# An antibody Fv against the strand and helix of a DUF2922 protein

A phenylalanine marked this site, projecting from a β-strand into a nonpolar patch beside a helix. It belonged to the target, a DUF2922 domain-containing protein from Candidatus Avacidaminococcus intestinavium. All structures and binding effects described here were predicted, and none was measured.

Target sequence: MSKVLELVFKDAKGKTKSFNINDPRDTVTKAEAETAMKSIITANVFNTTNGDLTDISEARVRTTVVEPLA

Starting Fv: VH: QVQLLESGGKLVKPGGSLRLSCAASGFTFSNYAMIWIRQAPGKGLEWISYINSDGDNIIYADSLMGRFTISRDNAKNSLYLQMNSLRTEDTAVYYCARDLGIKSDPYIPSVGMDHWGQGTLVTVSS VL: DIVMTQSPLSLPVTPGEPASISCRSSQSSKKKHGLHFLEWYLQKPGQSPQLLIYLILLLASGVPDRFSGSGSGTDFTLKISRVEAEDAGVYYCMQSNHNSLTFGGGTKVEIK

In silico complex, binder last:
């Protein structure tokens, strides 16, 4: 089982940009993730192909399970 | 469990060369970016170099002046640091660390170094 | 180059009391320099550093809830709501951007 925290932003042209992080703690909340994303947007920290990050689109955890066949 | 084990630290004379290794186990090494950090005795932490998971993006601290080369061998789960033209100020404990960040646009070389090795001591002295 | 300045350099704390550590970036957070993922590390005596906080405020796995991070722009803060003896050590902030990683000078937290 693996987990990836996916932070999905929109840039100034409305295109989505994703920032992905391995192994988040199991207790990470939407509120915490969105607060971190707002701090990133407020700091204006990424120059993307389409300009600065301007909005939150989504915060999610992707879980992958690989089950061996018997 | 995730383990990182540095090796190769020893006493060398100024102007010498040394290659450090970092052996990784307990995780899929090829999925993680890797970072070298050093700490001079009684001093703070200093970043040395970064290499992304497939080795196609490498960044060095400007202070190294091209003397160090980072590399990785994903088939051997190993990270390396080749150090040339060593100086007394290179005396430090050298750590390897893995980073949580996954390749992204825009690119950021570190999100968080969640596992560090125990370090290997390099002493540069006459 | 970016300089990360921590204050205080040394912080004696009574167990059970709160502690606060500041980290300031020499660069503006405005677009000309990009940002900075901001992380906090603890190095306990005789140990390798350990990650406490990443992305300014997210706790790393296994880190107790008494730790919290905040900040924006150039000013960042780590808080410990109730210091315990095991919290002793040197705390480092670290900033990364597209081409560099920079540690602060460290704050030594001592338990009185």
């Amino acid at each position: 089982m693996s987990k990836v925290l996916e932070l999905v932003f929109k840039d100034a042209k409305g295109k989505t940009k994703s920032f992905n992080i391995n192994d988040p703690r199991d207790t990470v909340t939407k509120a915490e993730a969105e607060t971190a994303m707002k701090s990133i947007i407020t700091a204006n920290v990424f120059n993307t192909t389409n300009g600065d990050l301007t909005d939150i689109s989504e915060a999610r955890v992707r879980t992958t399970v690989v089950e061996p066949l018997a | 469990q995730v383990q990182l084990l540095e090796s190769g630290g020893k006493l060398v004379k100024p102007g010498g060369s040394l290659r450090l290794s970092c052996a990784a186990s307990g995780f899929t090494f090829s999925n993680y970016a890797m970072i070298w950090i050093r700490q001079a005795p009684g001093k703070g932490l200093e970043w040395i170099s970064y290499i992304n998971s497939d080795g196609d993006n490498i960044i060095y601290a400007d202070s190294l002046m091209g003397r160090f080369t980072i590399s990785r061998d994903n088939a051997k789960n190993s990270l390396y640091l080749q150090m040339n033209s060593l100086r007394t100020e290179d005396t430090a404990v050298y750590y390897c660390a893995r980073d949580l960040g996954i390749k992204s646009d825009p690119y950021i070389p570190s999100v968080g170094m969640d596992h560090w090795g125990q370090g290997t001591l390099v002493t540069v002295s006459s | 180059d970016i300089v990360m300045t921590q204050s205080p350099l040394s912080l004696p704390v009574t167990p059970g009391e709160p502690a606060s550590i500041s980290c300031r970036s020499s660069q503006s957070s405005k677009k000309k320099h990009g940002l900075h993922f901001l992380e906090w590390y603890l190095q306990k005596p005789g140990q390798s550093p350990q990650l406490l906080i990443y992305l300014i405020l997210l706790l790393a796995s296994g880190v107790p809830d008494r730790f919290s991070g905040s900040g924006s722009g150039t000013d960042f803060t780590l808080k410990i709501s109730r210091v315990e003896a095991e919290d002793a050590g040197v705390y480092y902030c670290m900033q990364s951007n597209h081409n560099s990683l920079t540690f602060g000078g460290g704050t030594k937290v001592e338990i009185k």

Numbering runs sequentially along each chain, without an antibody scheme. Binder residues carry the prefix VH or VL, and unprefixed residues belong to the target.

In the starting model that phenylalanine, F19, met VH I108 and VL F37. CDR-H3 formed backbone hydrogen bonds with N20 and N22 on the strand, while CDR-L2 lay against the helix. Just beyond the strand, D23 and R25 formed salt bridges with VH R98 and VL D65, respectively. Each candidate was built on the current lead, initially this Fv, and compared with it.

## The nonpolar face of the strand

The first candidate was VL Y54E + VL A60Q. The framework tyrosine had grazed I21 and P24, and the CDR-L2 alanine had grazed R25. Computed binding went down. Both replacements made only marginal contact, while VH L100 left I21 and the salt bridge to R25 disappeared. A carboxylate may have suited the nonpolar surroundings poorly, though the two swaps were not separated.

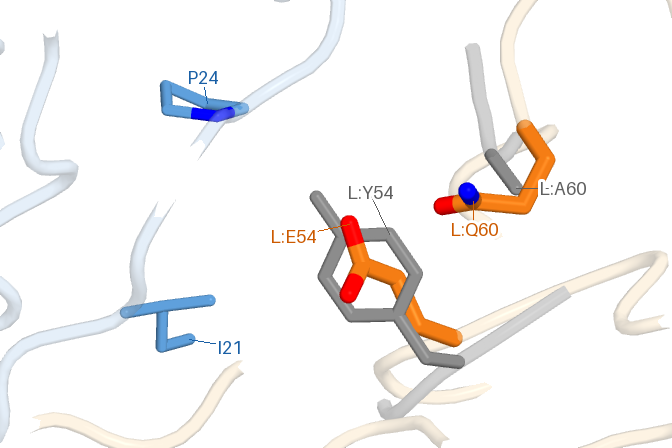
VL Y54E + VL A60Q near I21 and P24, with old side chains gray, new ones orange and target residues blue. Here and below, any dashes link polar atoms that lie close in one sampled model; the discussion ignores those that don't recur across predictions.

In CDR-H3, VH L100E + VH V111G replaced two residues resting on I21, the leucine also touching N22. The pair was computed to be unfavorable. The backbone bond to N22 survived, but both positions lost their packing against I21, and the glutamate sat near D23. Lost nonpolar cover and repulsion between acids were both plausible causes.

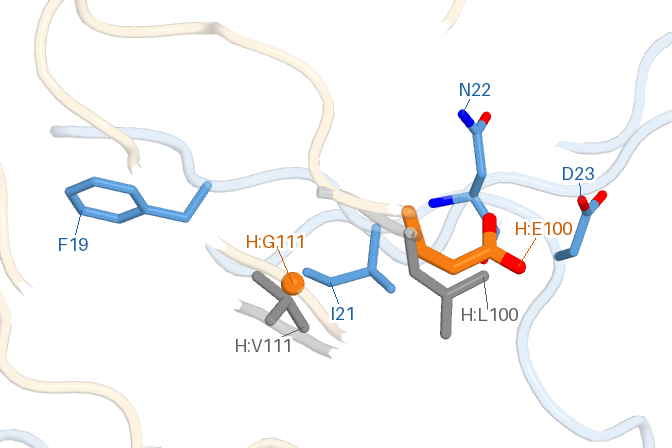
VH L100E + VH V111G beside F19, I21, N22 and D23.

VH P106M changed a CDR-H3 proline that had no lasting contact with the target. Computed binding went up, and this became the current lead. Methionine reached K17, F19 and L53, and VL L55 also settled against F19. The long, flexible side chain probably covered nonpolar surface that proline could not reach.

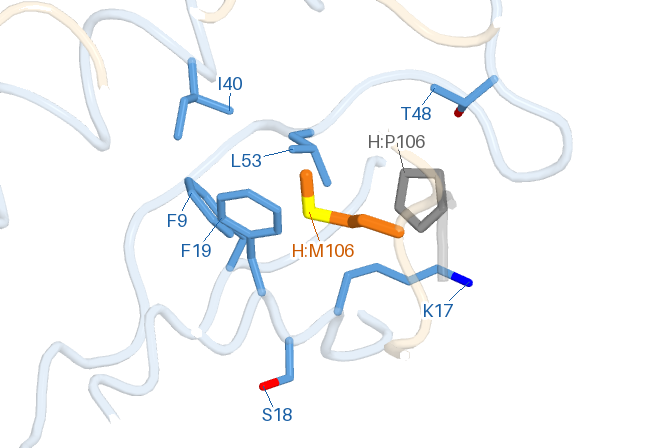
VH P106M among target residues including K17, F19 and L53.

VL L55G removed a CDR-L2 side chain lying against F19 and I21. The swap was computed to be unfavorable. Glycine only brushed A36 and I40, and two framework interactions with R25 were lost. It likely left a gap between strand and helix and may have loosened the loop.

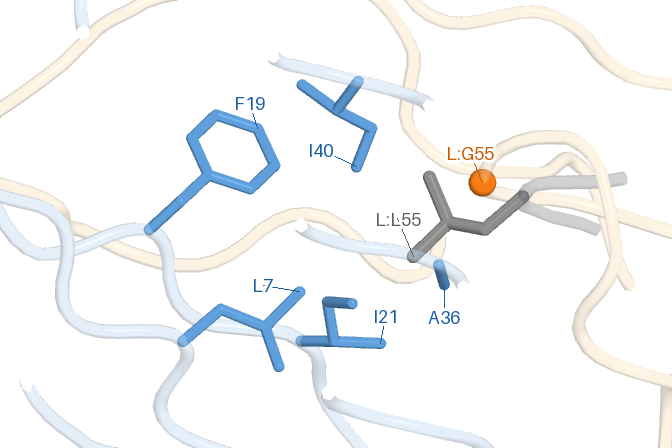
VL L55G with L7, F19, I21, A36 and I40.

## The strand edge and the charged loop

VL S61W enlarged a CDR-L2 serine that had skirted D23, P24 and R25. Computed binding was essentially unchanged, so the serine stayed. Tryptophan leaned on R25, but VL Y54 lost its packing with I21, perhaps an even trade.

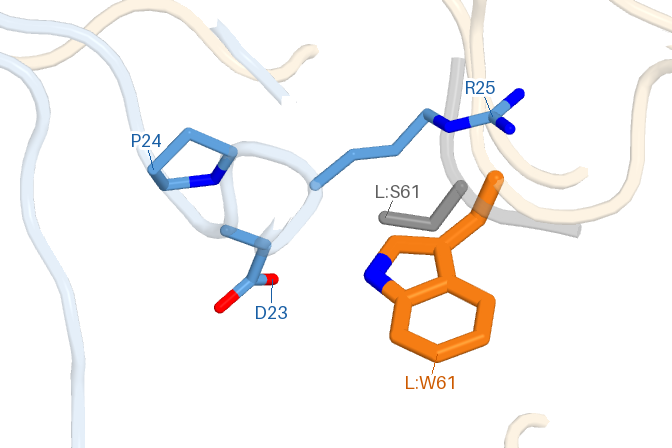
VL S61W next to D23, P24 and R25.

VH R98P + VH S104Y altered two polar contacts of CDR-H3: the arginine's salt bridge to D23 and the serine's hydrogen bond to the S18 backbone. Computed binding fell. Tyrosine lay against N20, proline made no stable contact, and both polar links were gone. Their loss, or proline's constraint on the loop, could have been responsible.

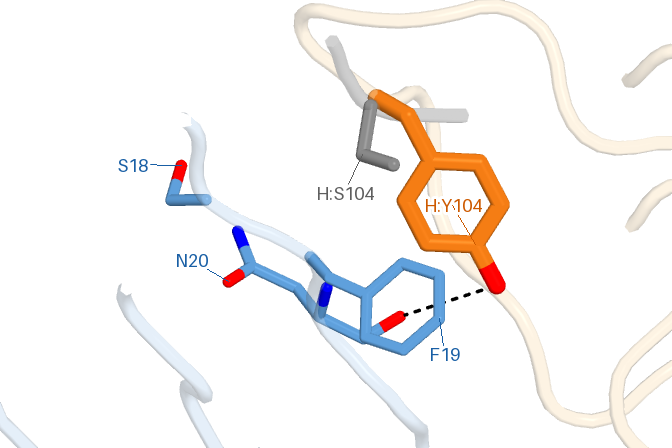
VH S104Y alongside S18, F19 and N20.

Next came VH L100M + VL I56Q. The leucine had touched I21 and N22, and the CDR-L2 isoleucine had touched S39. Together the swaps were computed to be favorable, and both entered the current lead. Methionine preserved the I21 contact and the backbone bond to N22, while glutamine scarcely reached S39. Elsewhere VH M106 gained F46, and VH N31 gained a backbone hydrogen bond to N22. A small resettling may have helped, but neither swap could be credited alone.

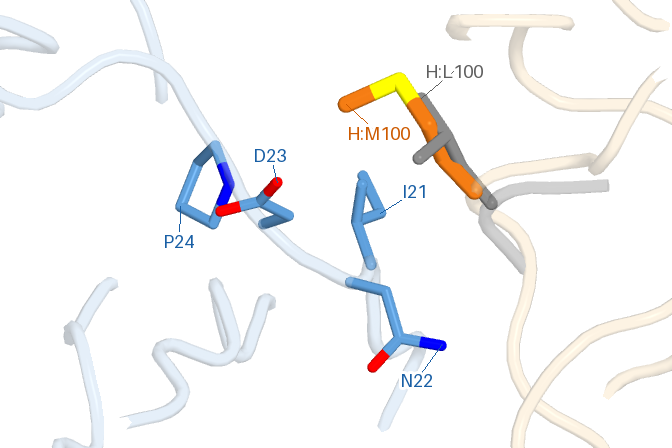
VH L100M by I21, N22, D23 and P24.

VH G101N added a side chain where a CDR-H3 glycine had lightly touched N20 and N22. Computed binding went down. Asparagine merely grazed N20, and neighboring contacts shifted without clearly explaining the result. The loop may have needed glycine's backbone freedom between its two bonds to the strand.

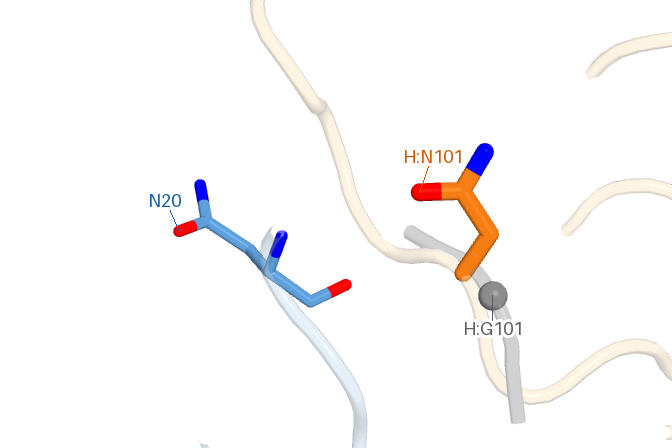
VH G101N near N20.

## The helix and the loops flanking the site

In CDR-L1, VL H36A shortened a histidine that had rested on V45. This candidate was computed to be favorable and became the current lead. Alanine sat against S39 and I40, VL K32 gained contacts with N44 and N47, and VL H33 formed a backbone hydrogen bond with A43. The smaller residue apparently let the loop settle closer to the helix.

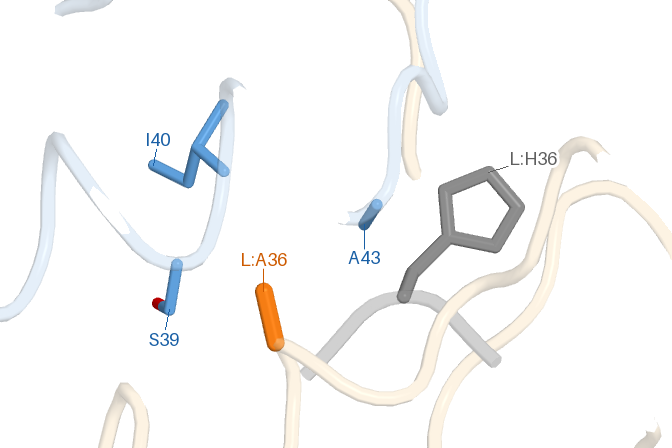
VL H36A with S39, I40 and A43, the old binder overlaid on the new pose.

VL S61R revisited the serine at the fringe of D23, P24 and R25. Computed binding dropped. Arginine formed salt bridges with D23 and D26 and bonded to the P24 backbone, but across the site VL K32 lost N44, N47 and D52. The local gains may have come at the expense of CDR-L1's fit.

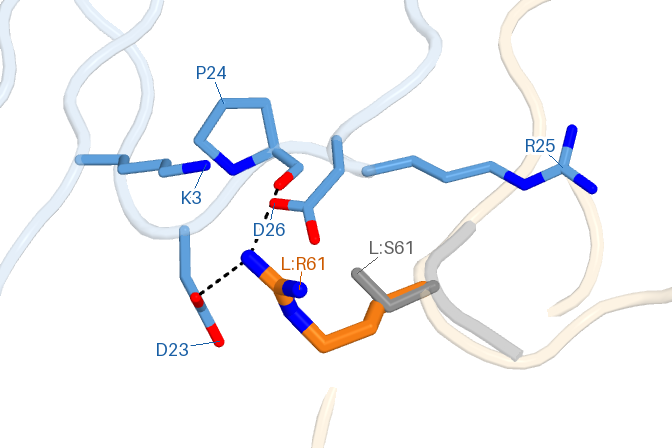
VL S61R amid K3, D23, P24, R25 and D26.

VH M106K + VL H33L replaced the methionine spanning K17, S18, F19, F46 and L53, along with the histidine bonded to A43. The combination was computed to be unfavorable. Lysine found no steady partner, and leucine only skimmed A43 and V45, without the backbone bond. A positive charge probably fitted poorly on a nonpolar patch beside K17, although the VL swap may have shared the cost.

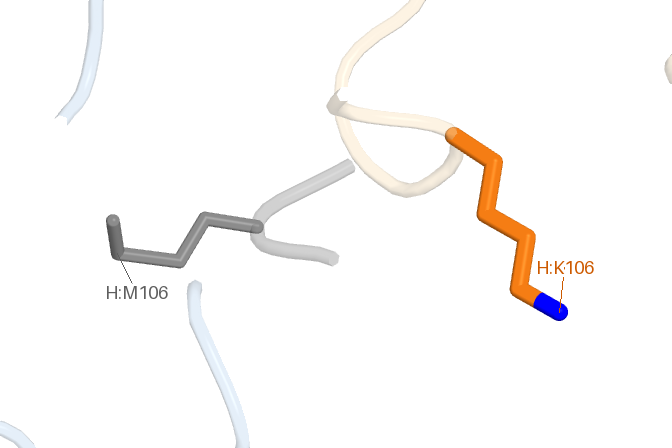
VH M106K, with the old binder superimposed on the new pose.

## Between strand and helix

VL F37V trimmed the CDR-L1 ring that contacted F19, I40 and F46. Computed binding went down. Valine held no lasting contact, and VL K32 and VL H33 lost interactions too. It was evidently too short to bridge those three target residues, despite being nonpolar.

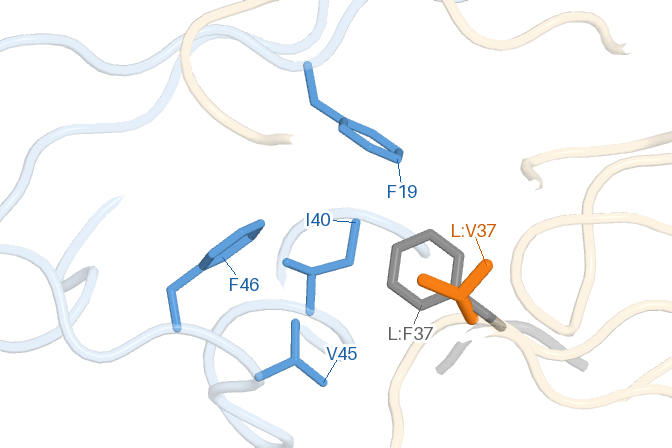
VL F37V with F19, I40, V45 and F46.

VL L55F enlarged the leucine that by then rested on A36 and I40. The swap was computed to be strongly unfavorable. The ring reached L7, F9, F19 and I40, but VH I102 lost I21, and VL K32 lost N44 and D52. Its bulk may have displaced the rest of the Fv. Taken with the glycine result, this suggested a space suited to a medium-sized side chain.

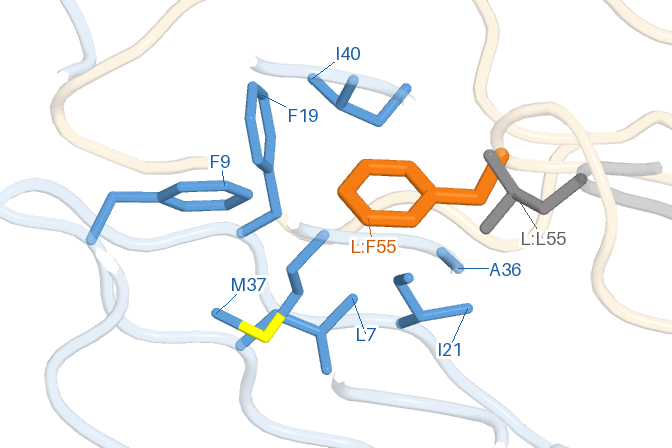
VL L55F among target residues including L7, F9, F19 and I40.

## The ends of the strand and helix

VL Y54R exchanged the framework tyrosine lying against I21. Computed binding declined. Arginine retained that contact and bonded to the N22 backbone, while VH M100 lost its own backbone bond to N22 and VH R98 lost its salt bridge. Arginine may have competed with CDR-H3. With the earlier glutamate candidate, this suggested that a neutral ring fitted here better than either charge.

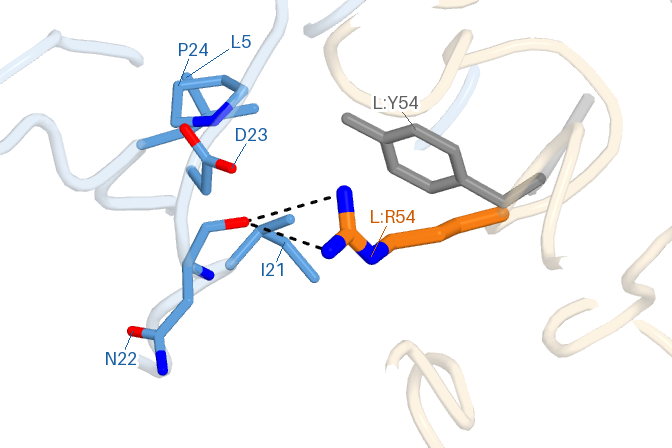
VL Y54R beside L5, I21, N22, D23 and P24.

VH Y32R + VL A36D changed a CDR-H1 tyrosine touching N22 and the alanine against S39 and I40. Computed binding went down sharply. Arginine kept the N22 contact and added a salt bridge to D23. Aspartate made a backbone hydrogen bond to N44 but lost the helix packing, and VL K32 and VH I108 also lost contacts. A carboxylate in that close, largely nonpolar space was a likely cause, though it was not tested alone.

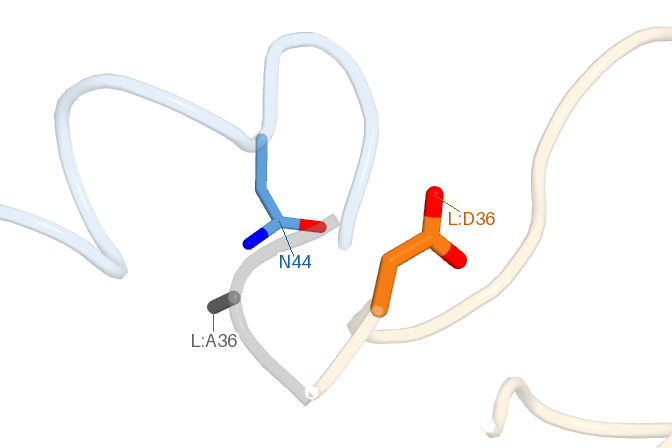
VL A36D near N44, with the old binder laid over the new pose.

## The whole interface

The best design carried VH L100M + VH P106M + VL H36A + VL I56Q and was computed to be far more favorable than the start, with a confidently predicted interface.

Final Fv: VH: QVQLLESGGKLVKPGGSLRLSCAASGFTFSNYAMIWIRQAPGKGLEWISYINSDGDNIIYADSLMGRFTISRDNAKNSLYLQMNSLRTEDTAVYYCARDMGIKSDMYIPSVGMDHWGQGTLVTVSS VL: DIVMTQSPLSLPVTPGEPASISCRSSQSSKKKHGLAFLEWYLQKPGQSPQLLIYLQLLLASGVPDRFSGSGSGTDFTLKISRVEAEDAGVYYCMQSNHNSLTFGGGTKVEIK

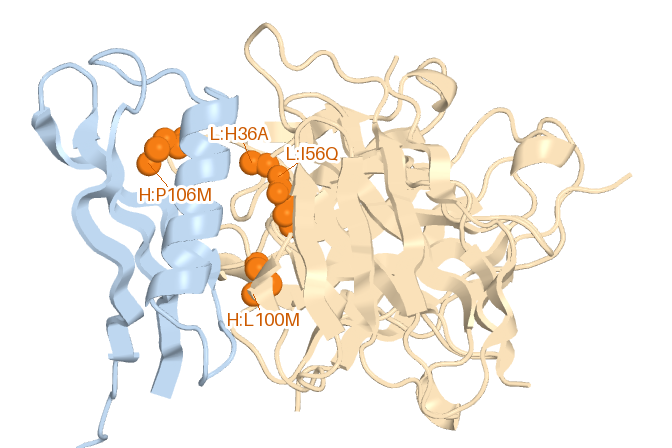
The final complex, with the target pale blue, the binder pale orange and side chains that differ from the start as orange spheres.

The predictions favored nonpolar cover over F19, I21, I40 and F46, with side chains sized to fit: a long, flexible methionine at VH 106, aromatic rings at VL 37 and VL 54, a medium leucine at VL 55 and a small alanine at VL 36. Along the strand, the favored design kept nonpolar residues at VH 100 and VH 102, their backbones bonded to N22 and N20, with glycine between them. Its salt bridges lay at the rim, from VH R98 to D23, VL D65 to R25 and VL K32 to D52.

The predictions argued against putting charges on the nonpolar face, shrinking its well-packed side chains or crowding VL 55. Extra salt bridges and deeper packing brought no computed benefit when established contacts elsewhere gave way.